# Tuning a nanobody against the ribosomal silencing factor RsfS

The target is RsfS from Gammaproteobacteria, a protein that keeps ribosomal subunits from joining. The site spans a helical stretch, several strands and nearby loops, mixing aromatic and aliphatic side chains with charged ones.

Target sequence: MNAQPVLDAEALRDLAVSVLDDAKGEDIQVIDLRDRSSFADFMIVASGNSTRQVKAMADRLVQRAKAAGVQPLGVEGEREAEWVLVDLVDVVVHLMLPQTRAFYNIEKLWSAPPASQSAQI

Starting nanobody: QVQLQESGGGLVQAGGSLRLSCAASGFTSSILAMGWYRQAPGKEREFVAAIQVNGATNYADSVKGRFTISRDNAKNTVYLQMNSLKPEDTAVYYCAAPDPRGESPKFYWGQGTQVTVSS

Co-folded model of the target and the binder:
Amino acid sequence: MNAQPVLDAEALRDLAVSVLDDAKGEDIQVIDLRDRSSFADFMIVASGNSTRQVKAMADRLVQRAKAAGVQPLGVEGEREAEWVLVDLVDVVVHLMLPQTRAFYNIEKLWSAPPASQSAQI
Amino acid sequence: QVQLQESGGGLVQAGGSLRLSCAASGFTSSILAMGWYRQAPGKEREFVAAIQVNGATNYADSVKGRFTISRDNAKNTVYLQMNSLKPEDTAVYYCAAPDPRGESPKFYWGQGTQVTVSS
């Protein structure tokens, strides 16, 4: 089968957001990494309110990515499901309980305002 | 094999300054982001500051304007310059580096360095 890597990074981002939203993911945040890193184009962070919901969100995301021809590079943290990472190559997805998300605050670690945009006053 | 080693902690009077260092070793790829977190007695660990390989920085609101994070890419070392220190800044300060692809572990921590600010 000649499965094309046709789903570009933006389309994969949109698919992932749609899947997470359909799975009732909360506080879905997309971080654009294209101007700062070459390891991935986008990072997505979302919350589930229980380990069961986090696990279900991850499973559905993997299923839908595979159906769209994207083989995940890896999935980490499924056993405890307080923080599951789904690596879709161009898009890396972090699924977390809200308290775990607040503790690590990975959005602040990876997200920074451009220095020139904060300058009013 | 990945190691993060903090140094530079100590006891300082309120209003004083300290400079923390974190040296990273054992990474097989470029370290794309590094940060500082702190944990005060009886509290949860909280984010303090981060710097990315491109120089972009981010700060917790409680330290903005007083702390400055910087990095020396040639040494894989990150610094935290802490000015105008307050007793509420007393904590163990941890250097951290996430694994961007999360293979294992998803997040690397240093051992921590104690900062104590006396009034």

The structures and binding effects here are all computed, and would need checking by experiment. Numbering is sequential along each chain and follows no antibody scheme. Each candidate mutates the incumbent, the best nanobody so far.

## 1. Pro100Met and Arg101Leu

With Pro100Met and Arg101Leu in CDR3, the nanobody is predicted to bind more weakly. Its Pro100 normally rests on target Phe39 and Trp110, while its Arg101 forms a salt bridge with target Asp87 and hydrogen-bonds to the target backbone at Phe39 and Val89. Leucine's side chain cannot make those polar links, but the candidate has no reliable pose and either mutation could be responsible.

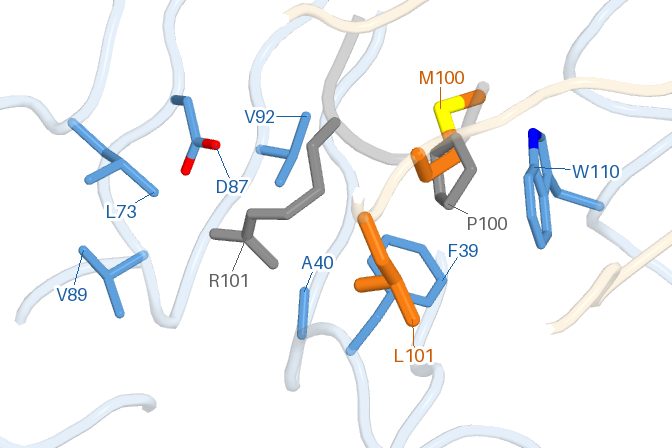
Arg101Leu and Pro100Met on the earlier pose near target Phe39, Asp87 and Trp110, with old side chains gray, new ones orange and target residues blue. These views use one predicted model apiece and draw its polar contacts as dashes; the text follows the consensus of the predictions, so the two can differ.

## 2. Asn54Val and Pro100Ile

Pairing Asn54Val in CDR2 with Pro100Ile is predicted to diminish binding, so the starting design stays. The nanobody's Asn54 lies against target Arg36, but the mutant cannot be placed with confidence. Losing proline's rigid ring may loosen CDR3, although neither candidate tests that alone.

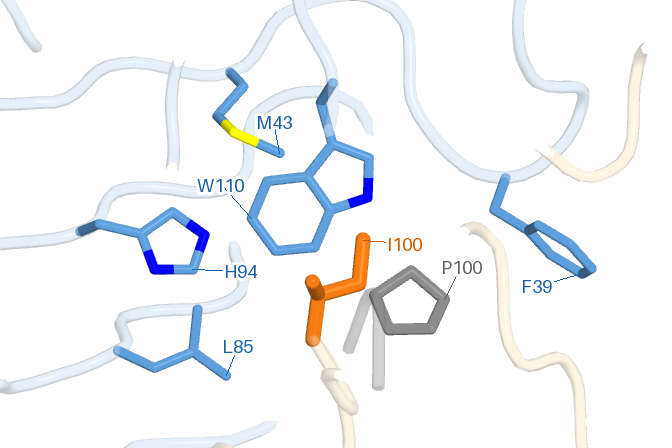
Pro100Ile beside target Phe39, Leu85 and Trp110.

## 3. Glu103Gly

Glu103Gly in CDR3 is predicted to boost binding greatly, and this candidate becomes the incumbent. The glutamate only grazes target Glu76, whereas glycine hydrogen-bonds to it through the backbone. Removing the side chain plausibly relieves repulsion between the acids and lets the loop approach. Packing against target Trp83 also passes from the nanobody's Lys106 to its Ser104.

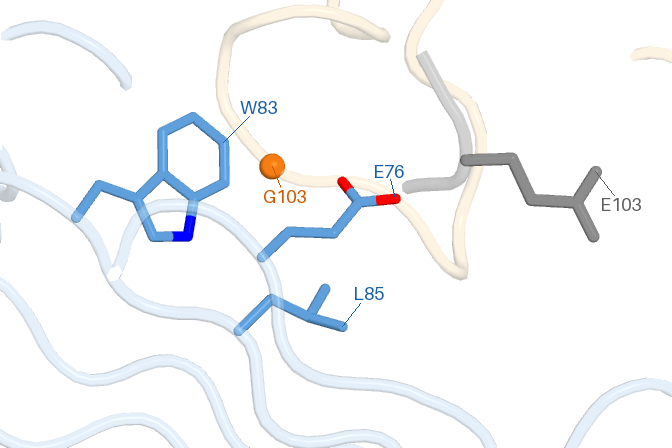
Glu103Gly near target Glu76, Trp83 and Leu85, with the old binder laid onto the new pose.

## 4. Pro98Lys and Ser104Asp

The CDR3 mutations Pro98Lys and Ser104Asp give a candidate predicted to bind far more weakly. In the incumbent, Pro98 sits against target Leu109 and Trp110, and Ser104 touches target Trp83. No dependable pose emerges, but putting charges against these nonpolar surfaces is probably costly.

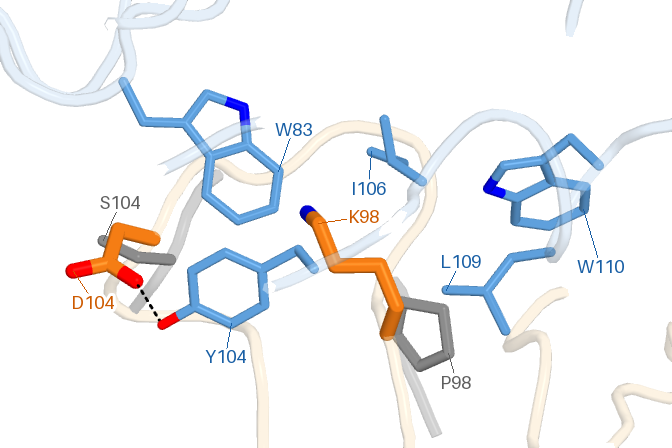
Pro98Lys and Ser104Asp with target Trp83, Leu109 and Trp110.

## 5. Arg101Glu and Phe107Asp

Together, Arg101Glu and Phe107Asp in CDR3 are predicted to diminish binding sharply. One puts an acid where arginine pairs with target Asp87. The other removes a ring nestled among target Trp83, Tyr104 and Leu109. Both look unfavorable, though the resulting geometry is uncertain and their effects cannot be separated here.

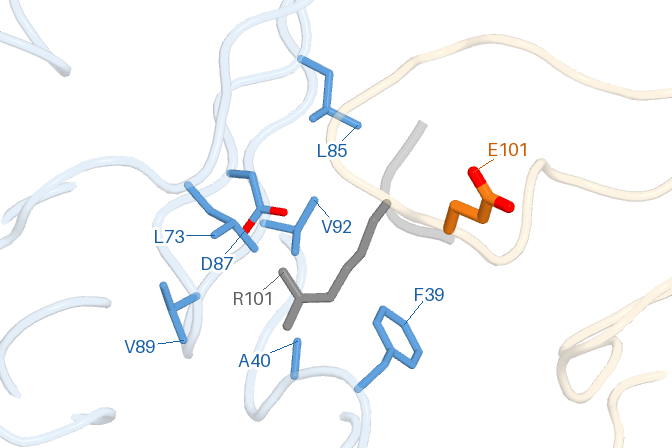
Arg101Glu on the earlier pose, near target Phe39, Asp87 and Val89.

## 6. Gln52Met and Ser104Tyr

A candidate carrying Gln52Met in CDR2 and Ser104Tyr is predicted to bind more weakly. Methionine lies against target Arg36 and Trp110 but gives up glutamine's hydrogen bonds to the target backbone at Trp110 and Ser111. Tyrosine loses serine's contact with target Trp83 and finds no lasting replacement. Either loss could matter.

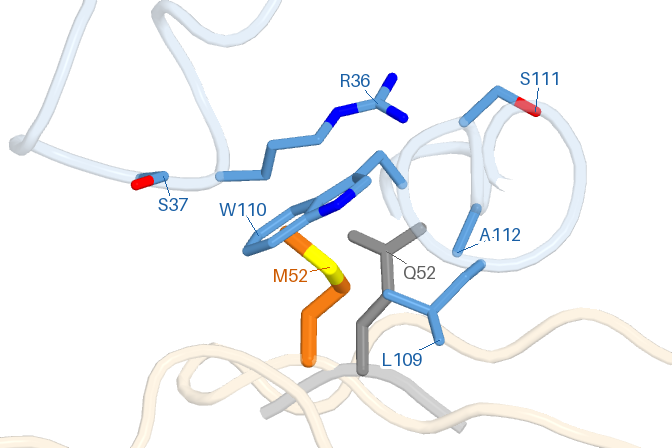
Gln52Met among target Arg36, Trp110 and Ser111.

## 7. Leu32Phe and Ser104Arg

Leu32Phe in CDR1 and Ser104Arg are jointly predicted to boost binding, and both carry forward. Phenylalanine keeps leucine's contacts with target Phe39 and Trp110 and extends to Arg36 and Ser37. Arginine stays against target Trp83 while adding a salt bridge to target Glu82 and a hydrogen bond to target Tyr104. Greater reach and complementary charge may both contribute.

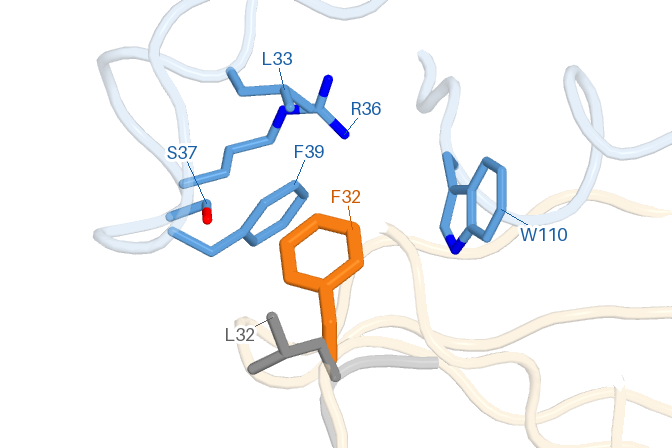
Leu32Phe with target Arg36, Ser37, Phe39 and Trp110.

## 8. Asn54Asp

Asn54Asp leaves predicted binding about the same and is not kept. Simple contact with target Arg36 becomes a salt bridge, and the nanobody's Ala33 picks up target Leu109. The new charge pair may only just repay the cost of displacing water.

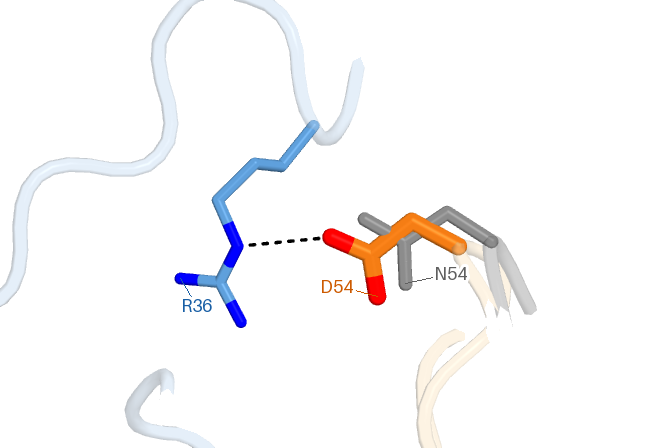
Asn54Asp next to target Arg36.

## 9. Gly103Met

With Gly103Met, the nanobody is predicted to bind much more weakly. The backbone hydrogen bond to target Glu76 disappears, methionine finds no stable partner, and the nanobody's Arg104 loses its salt bridge to target Glu82. Since both glutamate and uncharged methionine fare poorly, glycine's small size or backbone freedom probably matters beyond any charge effect.

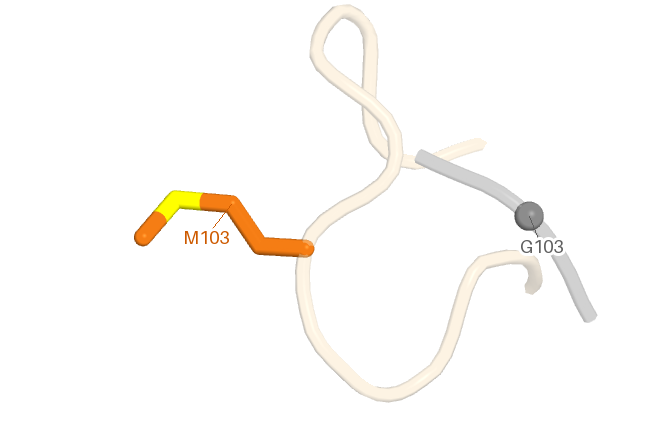
Gly103Met, with the old binder laid onto the new pose.

## 10. Phe32Leu and Arg101Glu

Combining Phe32Leu with Arg101Glu is predicted to diminish binding greatly. This removes the ring that reaches target Arg36 and Ser37, and again reverses the charge facing target Asp87. Repulsion is a reasonable suspect, but there is no trustworthy pose to inspect.

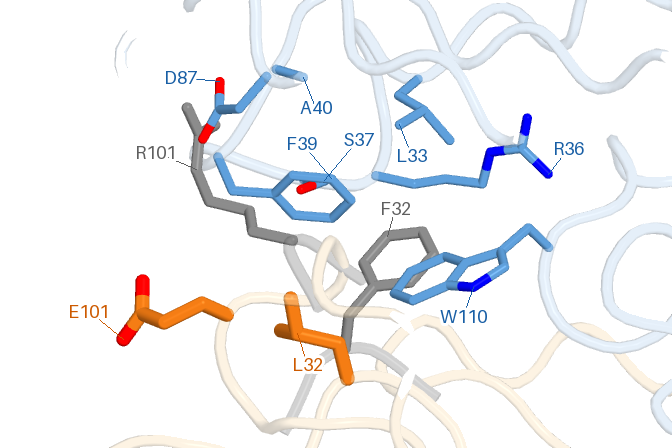
Phe32Leu and Arg101Glu near target Phe39, Asp87 and Trp110.

## 11. Gln52Leu and Asn54Asp

The candidate with Gln52Leu and Asn54Asp is predicted to bind about as tightly as the incumbent, which stays. Glutamine's hydrogen bonds to target Arg36 and the target backbone from Leu109 to Ser111 vanish. In exchange, leucine touches target Arg36, Trp110 and Ala112, and aspartate forms a salt bridge with that arginine. The gains and losses may cancel.

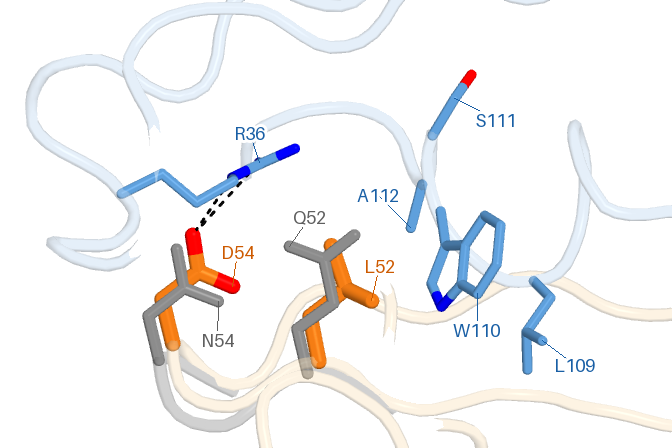
Gln52Leu and Asn54Asp beside target Arg36, Trp110 and Ala112.

## 12. Phe32Asp and Asn54Asp

With Phe32Asp and Asn54Asp, the candidate is predicted to bind more tightly and becomes the incumbent. Its Asp32 still touches target Phe39 but now hydrogen-bonds to target Ser37 and Trp110, whose hydroxyl and ring NH can both donate to a carboxylate. Its Asp54 simply lies against target Arg36. Only position 32 distinguishes this design from the neutral candidate 8, which points to Asp32 as the source of the gain.

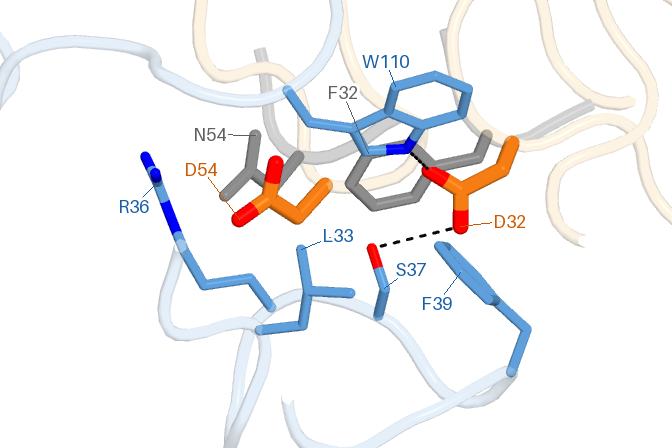
Phe32Asp and Asn54Asp with target Arg36, Ser37, Phe39 and Trp110.

## 13. Arg101Val and Gly102Lys

Arg101Val plus Gly102Lys in CDR3 is predicted to diminish binding severely. Valine makes no consistent contact. Lysine, replacing a glycine that hardly meets the target, takes over the salt bridge to target Asp87, but arginine's hydrogen bonds to the target backbone are gone. The nanobody's Asp32 and Pro100 also leave target Phe39. A nearby positive charge seems insufficient by itself.

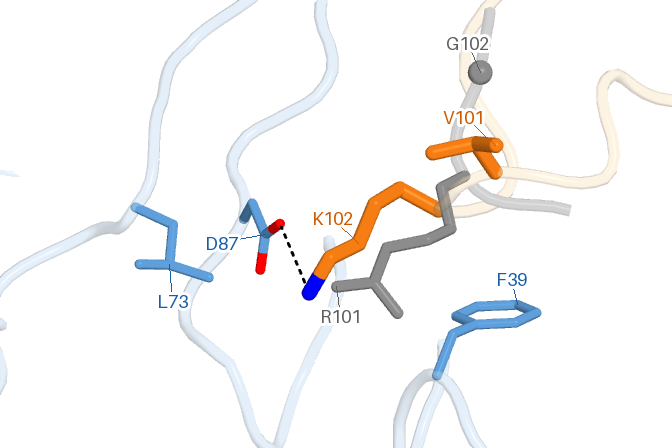
Arg101Val and Gly102Lys near target Phe39, Leu73 and Asp87, with the old binder laid onto the new pose.

## 14. Arg101Glu

On its own, Arg101Glu yields a nanobody predicted to bind far more weakly. Glutamate keeps none of arginine's links to target Asp87, Phe39 and Val89, and the nanobody's Asp32 and Gln52 lose contacts with target Trp110. This isolates position 101 and suggests that its arginine helps seat the other loops too.

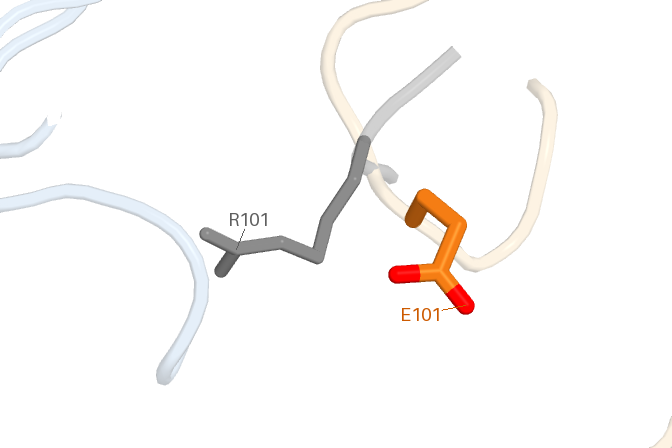
Arg101Glu, with the old binder superimposed on the new pose.

## 15. Thr57Val

Predicted binding is essentially unchanged by Thr57Val in CDR2, so threonine stays. It only brushes target Ala112 and Pro113, and valine likewise skims Ala112. A swap of similar size at the rim probably has little to disturb.

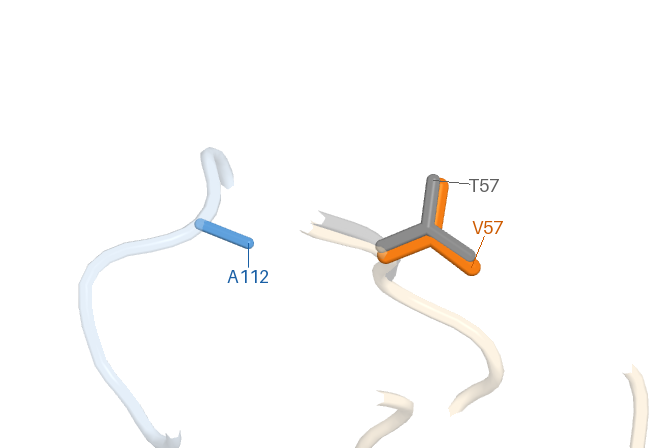
Thr57Val beside target Ala112.

## 16. Asp32Val and Arg101Val

Introducing Asp32Val and Arg101Val is predicted to diminish binding greatly. The nanobody's Val32 touches target Trp110 without aspartate's hydrogen bonds, and its Val101 scarcely reaches target Phe39. Its Gly103 and Lys106 also lose their links to target Glu76. Short nonpolar side chains seem unable to sustain this polar network, though Val32's share is unknown.

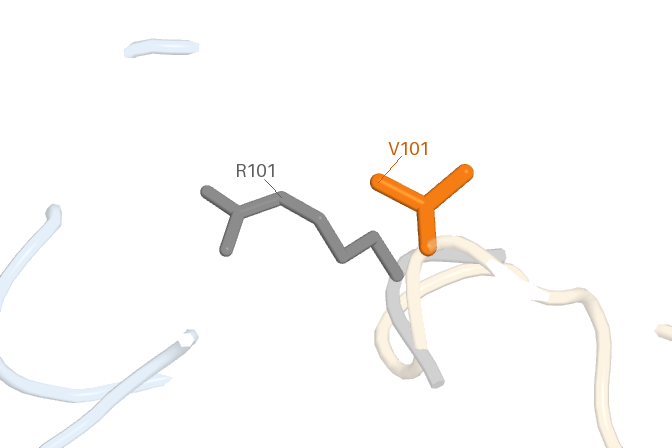
Arg101Val, with the old binder overlaid on the new pose.

## 17. Ala33Tyr

The CDR1 mutation Ala33Tyr gives a candidate predicted to bind much more weakly. Alanine fits against target Leu109 and Trp110, while tyrosine keeps only Leu109. The nanobody's Asp32 and Gln52 lose contacts with that tryptophan as well, suggesting that the bulky ring pushes the surfaces apart.

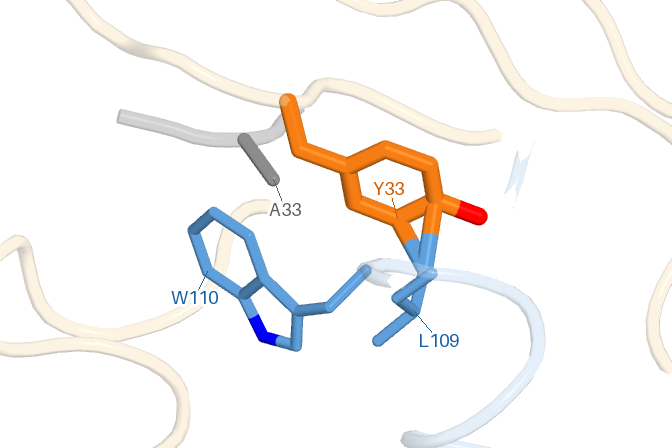
Ala33Tyr against target Leu109 and Trp110.

## The final design and what RsfS wants

Candidate 12 is the best overall and is predicted to bind far more tightly than the start. Relative to that sequence, it carries Leu32Asp, Asn54Asp, Glu103Gly and Ser104Arg.

Final nanobody: QVQLQESGGGLVQAGGSLRLSCAASGFTSSIDAMGWYRQAPGKEREFVAAIQVDGATNYADSVKGRFTISRDNAKNTVYLQMNSLKPEDTAVYYCAAPDPRGGRPKFYWGQGTQVTVSS

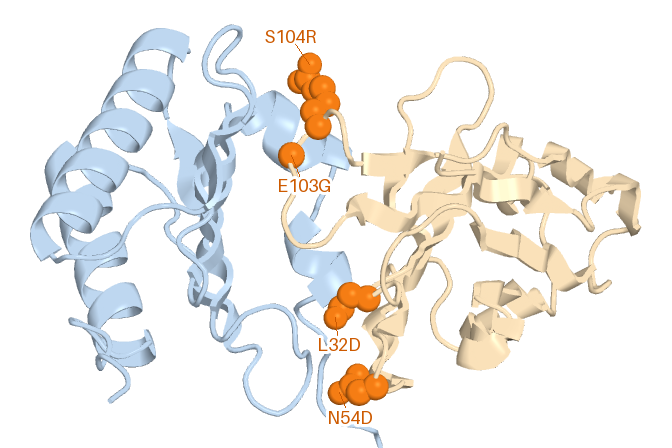
The final complex, with the target pale blue, the binder pale orange and side chains that differ from the start as orange spheres.

The predictions favor a CDR3 that complements the target's acids with precise geometry. The nanobody's Arg101 engages target Asp87 and the backbone of Phe39 and Val89, and its Gly103 brings the main chain up to target Glu76. Its Arg104 and Lys106 pair with target Glu82 and Glu76, respectively, although neither is tested alone.

The modelled nonpolar contacts center on target Phe39, Trp83, Tyr104, Leu109 and Trp110, which the nanobody covers with Ala33, Pro98, Pro100 and Phe107. A small side chain is favored at position 33. The prolines and phenylalanine also look worth keeping, though that evidence comes only from paired mutations. At nanobody position 32, the preferred choice is aspartate, accepting hydrogen bonds from target Ser37 and Trp110. Positions 54 and 57 tolerate conservative swaps, and 52 accepts leucine alongside Asp54.

For tighter predicted binding, avoid replacing the nanobody's Arg101, adding bulk at its positions 33 or 103, or putting charges where its Pro98 and Phe107 meet the hydrophobic surface.